# Designing a minibinder against a gamma-butyrobetaine hydroxylase-like protein

The chemical problem at this site was to satisfy an exposed strand edge, several hydrophobic patches and scattered charges with one small fold. The target was a gamma-butyrobetaine hydroxylase-like N-terminal domain-containing protein from Pseudomonadota, and the binder had 68 residues. Every structure and outcome here was computed, and none was measured.

The target sequence was: MSESEPSRVNPSRVSPTEISLHQKSRLLEIAYSDGFHFKYPCEYLRVFSTAAEVKVMKKPVHSKQQVNISLLDPQGTYALKISFDDGHDTGIYSWSTLHELGKNYEANWQGYLKRLEQHGLSRGDARITDKEGKVVIKLLYFIELAGISGKDEEEVTVPESVTNVETLLIWMRKRGERWQEAFEDNRLQVTVNKQFSEPYTLIEHGDEIAFVPRPK

The starting binder was: LRIRQYDYASLRDMTIERMTRAEFEALLAENPGADIISSPRNEYGGRRYWAYLVAFEDGRLALIYVDE

Predicted complex (target, then binder):
Amino acid sequence: MSESEPSRVNPSRVSPTEISLHQKSRLLEIAYSDGFHFKYPCEYLRVFSTAAEVKVMKKPVHSKQQVNISLLDPQGTYALKISFDDGHDTGIYSWSTLHELGKNYEANWQGYLKRLEQHGLSRGDARITDKEGKVVIKLLYFIELAGISGKDEEEVTVPESVTNVETLLIWMRKRGERWQEAFEDNRLQVTVNKQFSEPYTLIEHGDEIAFVPRPK
Amino acid sequence: LRIRQYDYASLRDMTIERMTRAEFEALLAENPGADIISSPRNEYGGRRYWAYLVAFEDGRLALIYVDE
């Protein structure tokens, strides 16, 4: 009899315990029975689609930076059919495939970028904007941060230099000394569209950004 | 298996809470319909804690810091 823990013994038998689709951030989130929890950019799932027509392509799938998931359709108990808003709806992803994609995200993504470069291809279009080419985001301020801003929330148009959470924080710190102190990375928990973020998390038009002081 | 699609009430009324791991587990046990929307492993600034963004069945949202 194996002495290994049941929940961590057979990767081939992983199953999801939770699936969350975040359409504004273009992110699929899956927690698995083995305790792993992965976040999948919609672009990543699209360019690594399991569909037969993708598998036979001689060049990498490209120009999918803006793609979103339009529908999730469980296939029995073993897989998830994922439909994208570019019309691609033939990819059926087994749970084990999704688990492997999650585990191998960094390596797979770097390999994909290299293949794009080798073929002279790109991820596609520039940043999502409004009709006038502007990026407008909603900022929410919690606890003492509302005292600094003088408001609980605001809508702002950000300059082109603000492309991710790190550059957003830099821009916000320029507002004054209290902002510079309070908006240091090590003092804040930042969410983008209800997802905890990293410094590199992109900021797009229509995003909701929440600033929460870290616990002391 | 639950599949959730977030169409996206604002976080404006989100509560911010801090509790122990035991208290958090009890909270989830008392609220079986509650969903953890986001839960990164958190090592910011050299501090170790867990942060959970939780949606409750009544529509309430909470950001919960859990001491470890």
């Amino acid at each position: 009899m194996s002495e290994s823990e049941p929940s961590r013994v057979n990767p081939s038998r992983v199953s999801p315990t939770e699936i969350s689709l975040h359409q504004k951030s273009r992110l699929l989130e899956i927690a698995y029975s083995d305790g792993f929890h992965f976040k999948y950019p919609c672009e990543y799932l699209r360019v690594f689609s399991t569909a037969a027509e993708v598998k036979v392509m001689k060049k990498p799938v490209h120009s999918k930076q803006q793609v979103n998931i339009s529908l999730l359709d469980p296939q029995g108990t073993y897989a998830l059919k994922i439909s994208f808003d570019d019309g691609h709806d033939t990819g059926i992803y087994s749970w084990s495939t999704l688990h492997e994609l999650g585990k191998n995200y960094e390596a797979n993504w770097q390999g994909y970028l290299k293949r794009l470069e080798q073929h002279g291809l790109s991820r596609g279009d520039a940043r999502i904007t409004d009709k006038e080419g502007k990026v407008v985001i909603k900022l929410l301020y919690f606890i003492e941060l509302a005292g600094i801003s003088g408001k609980d929330e605001e809508e702002v148009t950000v300059p082109e230099s603000v492309t991710n959470v790190e550059t957003l924080l830099i821009w916000m710190r320029k507002r004054g000394e209290r902002w510079q102190e309070a908006f240091e990375d090590n003092r804040l928990q930042v969410t983008v569209n209800k997802q905890f973020s990293e410094p590199y998390t992109l900021i797009e038009h229509g995003d909701e950004i929440a600033f929460v002081p870290r616990p002391k | 298996l639950r599949i959730r699609q977030y169409d996206y009430a604002s976080l404006r009324d989100m509560t911010i809470e801090r509790m122990t791991r035991a208290e958090f587990e009890a909270l989830l046990a008392e609220n079986p319909g509650a969903d953890i929307i986001s839960s990164p492993r958190n090592e910011y600034g050299g501090r170790r804690y867990w942060a959970y963004l939780v949606a409750f069945e009544d529509g309430r949202l909470a950001l919960i810091y859990v001491d470890e």

Each candidate was made from the current lead, the best design up to that point, and compared with it. All replacements were in the binder.

1. Y52L changed a tyrosine in the binder's fourth strand that had no consistent contact with the target. The candidate came out far behind in the prediction, and no reliable complex emerged. Interface contacts did not explain this, though the ring may have supported the binder's own fold.

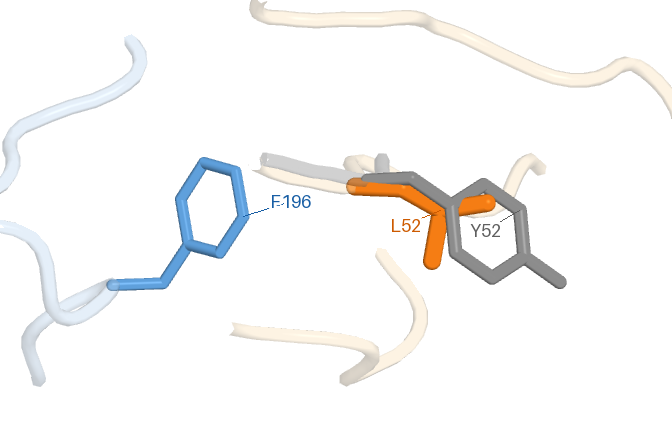
Y52L is overlaid on the earlier pose near target Phe196, with the old side chain gray, the new one orange and target residues blue. These views use one predicted model apiece and draw its polar contacts as dashes; the discussion ignores those that don't recur across predictions.

2. Y6H altered the first strand, where tyrosine lay against target His22 and made a backbone hydrogen bond with target Leu21. Predicted affinity was higher, and this became the current lead. Histidine kept both contacts and also touched and hydrogen-bonded to target Ser20. A smaller ring with polar nitrogens plausibly suited this polar surface, although contacts shifted elsewhere too.

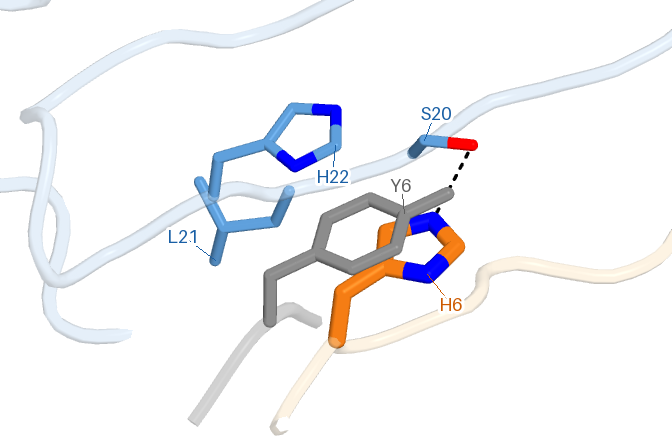
Y6H is shown with target Ser20, Leu21 and His22.

3. L1M replaced the N-terminal leucine, which nestled against target Pro16, Ile19 and Trp95. This was predicted to be severely damaging, and the binder could not be placed with confidence. Methionine is also hydrophobic, so the patch may have needed leucine's branched, less flexible shape.

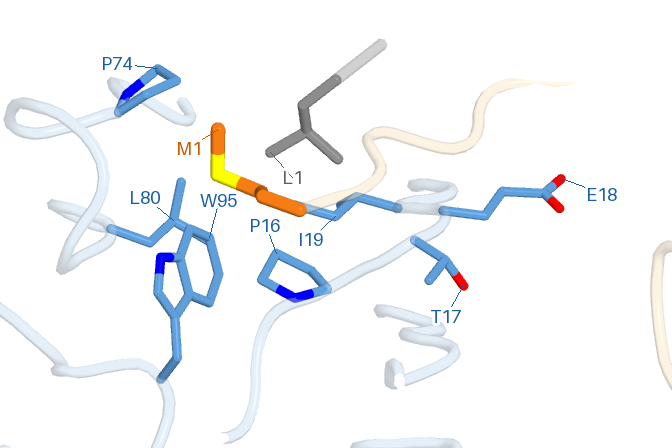
L1M is overlaid on the earlier pose near target Pro16, Ile19 and Trp95.

4. L53M made the same exchange in the fourth strand, where leucine rested on target Lys194 and Phe196. It scored about level with the current lead and was not kept. Methionine touched the same two residues, suggesting some latitude in shape here. Elsewhere, binder Glu43 gained contacts with target Gln189 and Arg214, while binder His6 lost those with target Ser20.

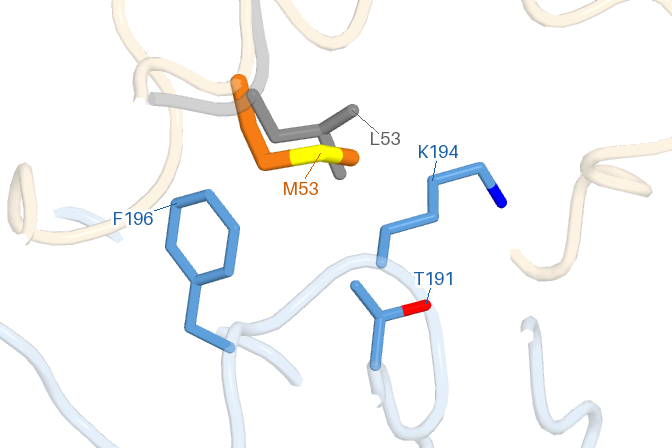
L53M is shown with target Thr191, Lys194 and Phe196.

5. S39T added a methyl group to a third-strand serine whose backbone hydrogen-bonded to target Lys39. Predicted affinity was much lower, with no dependable binding pose. Threonine can make the same backbone bond, so that contact offered no explanation; branching next to the backbone may have caused crowding.

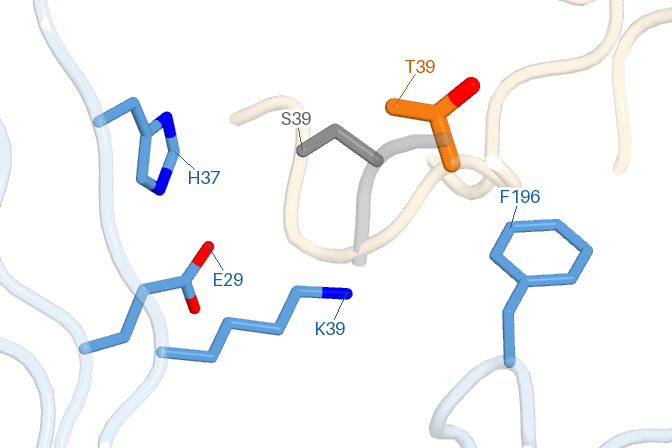
S39T is overlaid on the earlier pose near target Glu29, His37, Lys39 and Phe196.

6. P40V changed the neighboring proline, which had touched target Phe196 in the starting design but had no steady partner in the current lead. This candidate came out far ahead in the prediction and was carried forward with Y6H. Valine packed against target Phe196, and binder Asn42 gained a hydrogen bond to target Gln189. Valine favors strands and restores the backbone NH that proline lacks, so it probably steadied the strand as well as covering the aromatic ring.

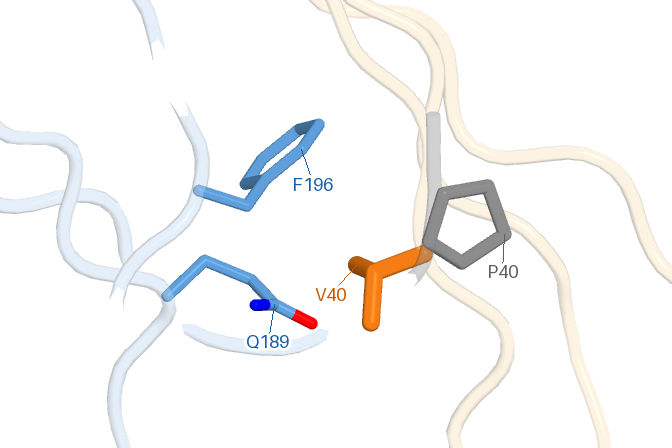
P40V is shown with target Gln189 and Phe196.

7. A9P replaced a loop alanine whose backbone hydrogen-bonded to target Lys194. It scored far below the current lead and gave no trustworthy complex. Proline restricts backbone angles and cannot donate a hydrogen bond, and either property could have disrupted this loop's fit.

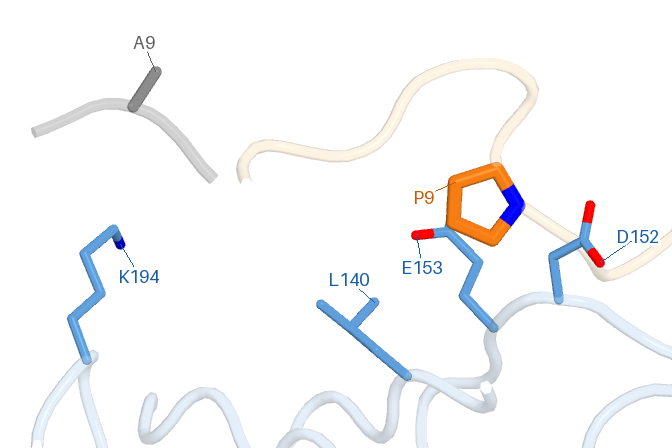
A9P is overlaid on the earlier pose near target Leu140, Glu153 and Lys194.

8. R47W put tryptophan in place of a fourth-strand arginine that hydrogen-bonded to the backbone of target Lys216. The replacement was predicted to be tolerated, without a clear gain, so arginine stayed. Tryptophan leaned on target Pro215 instead, and binder Tyr44 lost contact with target Arg214. The new packing apparently offset what was given up.

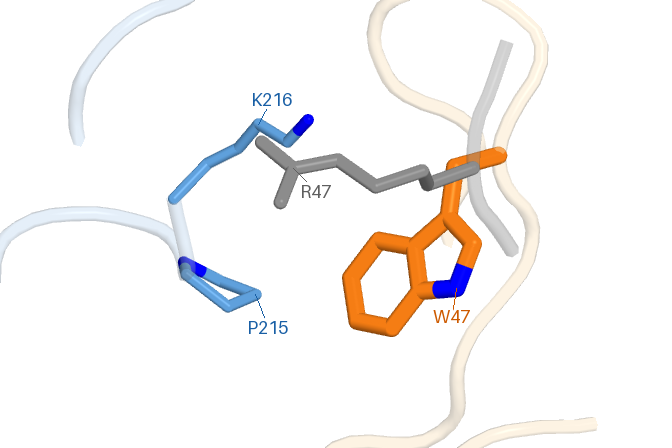
R47W is shown with target Pro215 and Lys216.

9. Y65F removed the hydroxyl from a fifth-strand tyrosine that lay against target Gln189, Val212 and Pro215 and hydrogen-bonded to the backbone of target Pro213. This was predicted to be advantageous, making Y6H+P40V+Y65F the current lead. Phenylalanine kept the packing without the hydrogen bond. The backbone of binder Glu43 also bonded to target Arg214, and binder Tyr44 reached target Arg187 and Lys216. The hydroxyl's bond may not have repaid the cost of shedding water beside these largely nonpolar residues.

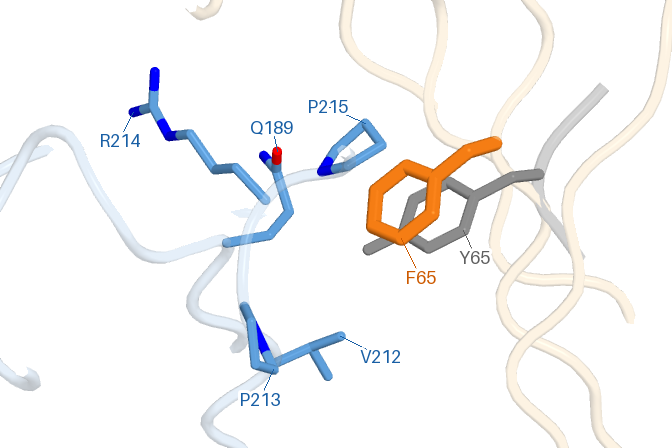
Y65F is shown with target Gln189, Val212, Pro213 and Pro215.

10. L11F enlarged a loop leucine that touched target Lys194 and Glu208 and bonded to the latter through its backbone. The candidate fell far behind in the prediction. Phenylalanine kept those contacts and added target Leu140 and Ala210, but binder Ser10 lost its hydrogen bond to target Glu208, binder His6 lost its bond to target Ser20, and binder Arg12 stopped packing against target Glu153. The larger ring likely made room for itself by displacing the loop.

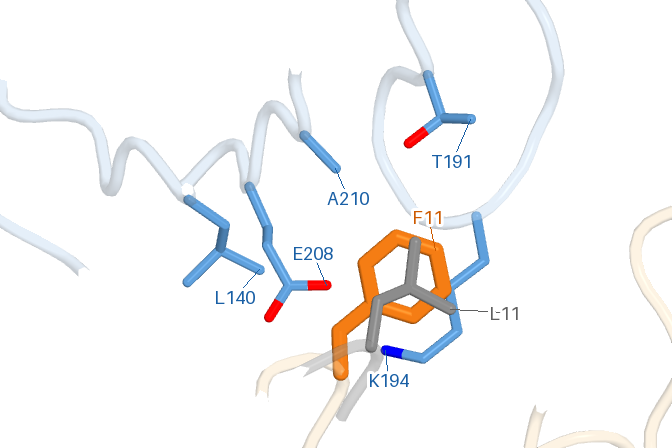
L11F is shown with target Leu140, Lys194, Glu208 and Ala210.

11. N42L exchanged a third-strand asparagine, hydrogen-bonded to target Arg214, for a nonpolar residue of similar size. Predicted affinity was far lower. Leucine touched target Gln189, but the bond was gone, as were those from binder Glu43 to target Arg214 and from binder Tyr49 to target Gln189. The amide seemed to support a polar network that a hydrocarbon could not maintain.

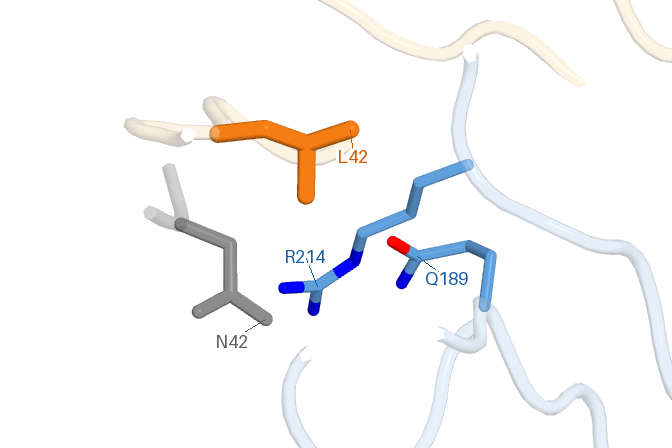
N42L is shown with target Gln189 and Arg214.

12. R12N replaced a loop arginine that lay along target Glu153 and formed a salt bridge with it. The change was predicted to be highly damaging, leaving the binder's placement uncertain. Asparagine presumably lacked both the reach and the charge to hold that glutamate.

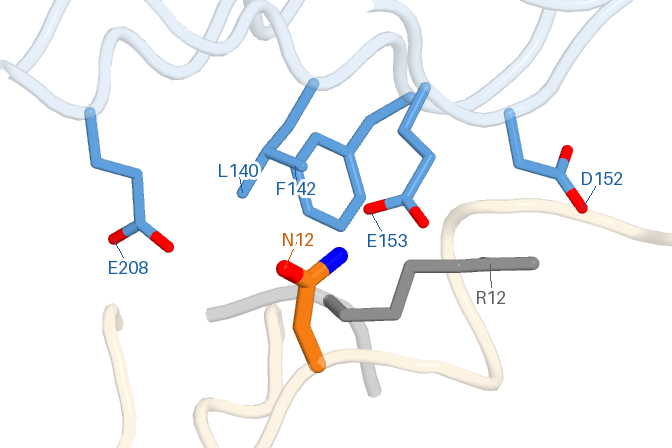
R12N is overlaid on the earlier pose near target Phe142, Asp152, Glu153 and Glu208.

13. L61F enlarged a fifth-strand leucine that made no lasting contact with the target. Predicted affinity was essentially unchanged, and the current lead stood. Phenylalanine reached target Lys194, and the backbone of binder His6 bonded to that lysine. However, binder Gln5 and His6 lost their hydrogen bonds to target Gln23 and Ser20, so gains and losses may have cancelled.

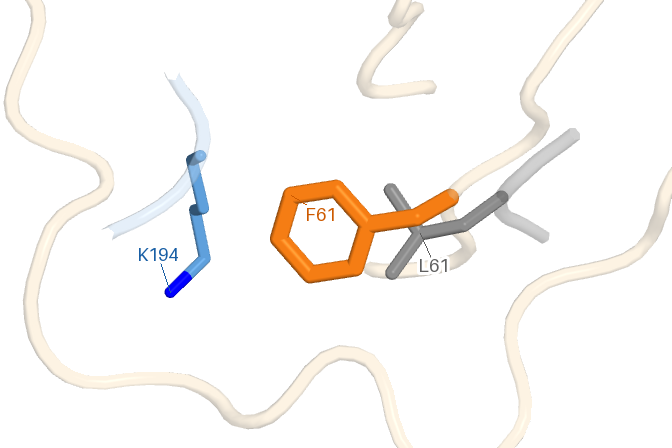
L61F is shown with target Lys194.

14. Y8Q changed a loop tyrosine that rested against target Lys194. This scored far below the current lead, and no convincing pose was found. An aromatic ring offers a broad face to lysine's methylene chain, which flexible, polar glutamine probably could not match.

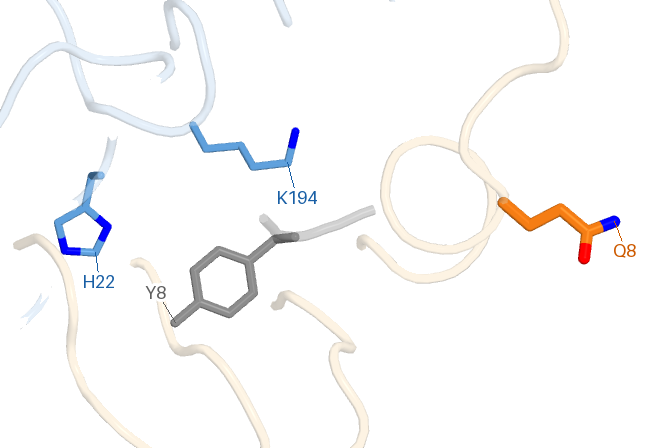
Y8Q is overlaid on the earlier pose near target His22 and Lys194.

15. H6Y restored the original first-strand residue, where histidine touched target Ser20 and His22, hydrogen-bonded to that serine and paired with the backbone of target Leu21. It came out far behind in the prediction. Tyrosine kept the packing but made neither hydrogen bond, and binder Asn42 and Glu43 lost their bonds to target Arg214. Both comparisons at this position thus favored histidine. Its bond to target Ser20 was probably not the whole reason, since candidates 4 and 13 lost it without falling behind; the smaller ring may also have fitted better.

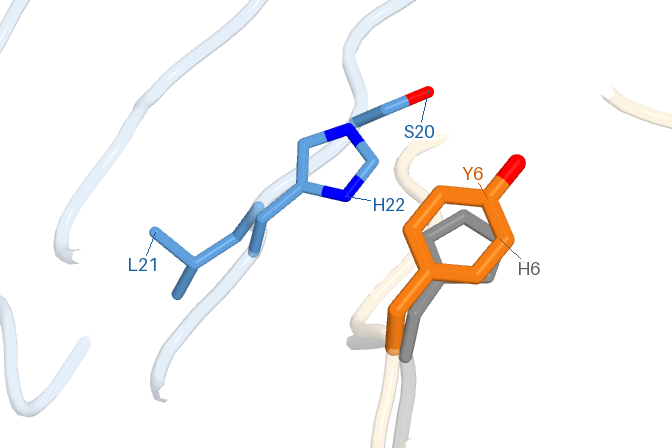
H6Y is shown with target Ser20, Leu21 and His22.

The best design overall was Y6H+P40V+Y65F, which came out far ahead of the start in the prediction and had a confidently modelled interface.

Its sequence was: LRIRQHDYASLRDMTIERMTRAEFEALLAENPGADIISSVRNEYGGRRYWAYLVAFEDGRLALIFVDE

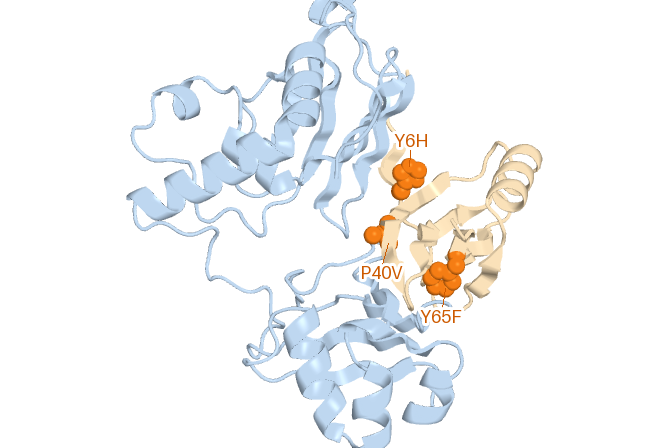
The final complex is shown with the target pale blue, the binder pale orange and the side chains from Y6H+P40V+Y65F as orange spheres.

The predictions favored a binder whose first strand paired with the backbone of target Ile19 and Leu21, with a branched leucine at binder position 1 and a compact, polar histidine at 6. In the following loop, they favored an aromatic ring at 8 against target Lys194, alanine over proline at 9, leucine over a bulkier ring at 11, and a long, positive side chain at 12 for target Glu153. Target Phe196 was covered by hydrophobic binder residues, including valine at 40 and leucine or methionine at 53. Near the target's C-terminus, the preference was for an amide at binder position 42, facing target Arg214, and a ring without a hydroxyl at 65, against target Val212 and Pro215.

The changes to avoid, on these predictions, were those that removed the salt bridge or the amide, or that stiffened or crowded the contacting loop. Mild-looking replacements at binder positions 1 and 39 were also costly, as was losing the ring of binder Tyr52, which had no steady target contact. New aromatic contacts at binder positions 47 and 61 brought no predicted gain, so added packing had to be weighed against the contacts lost around it.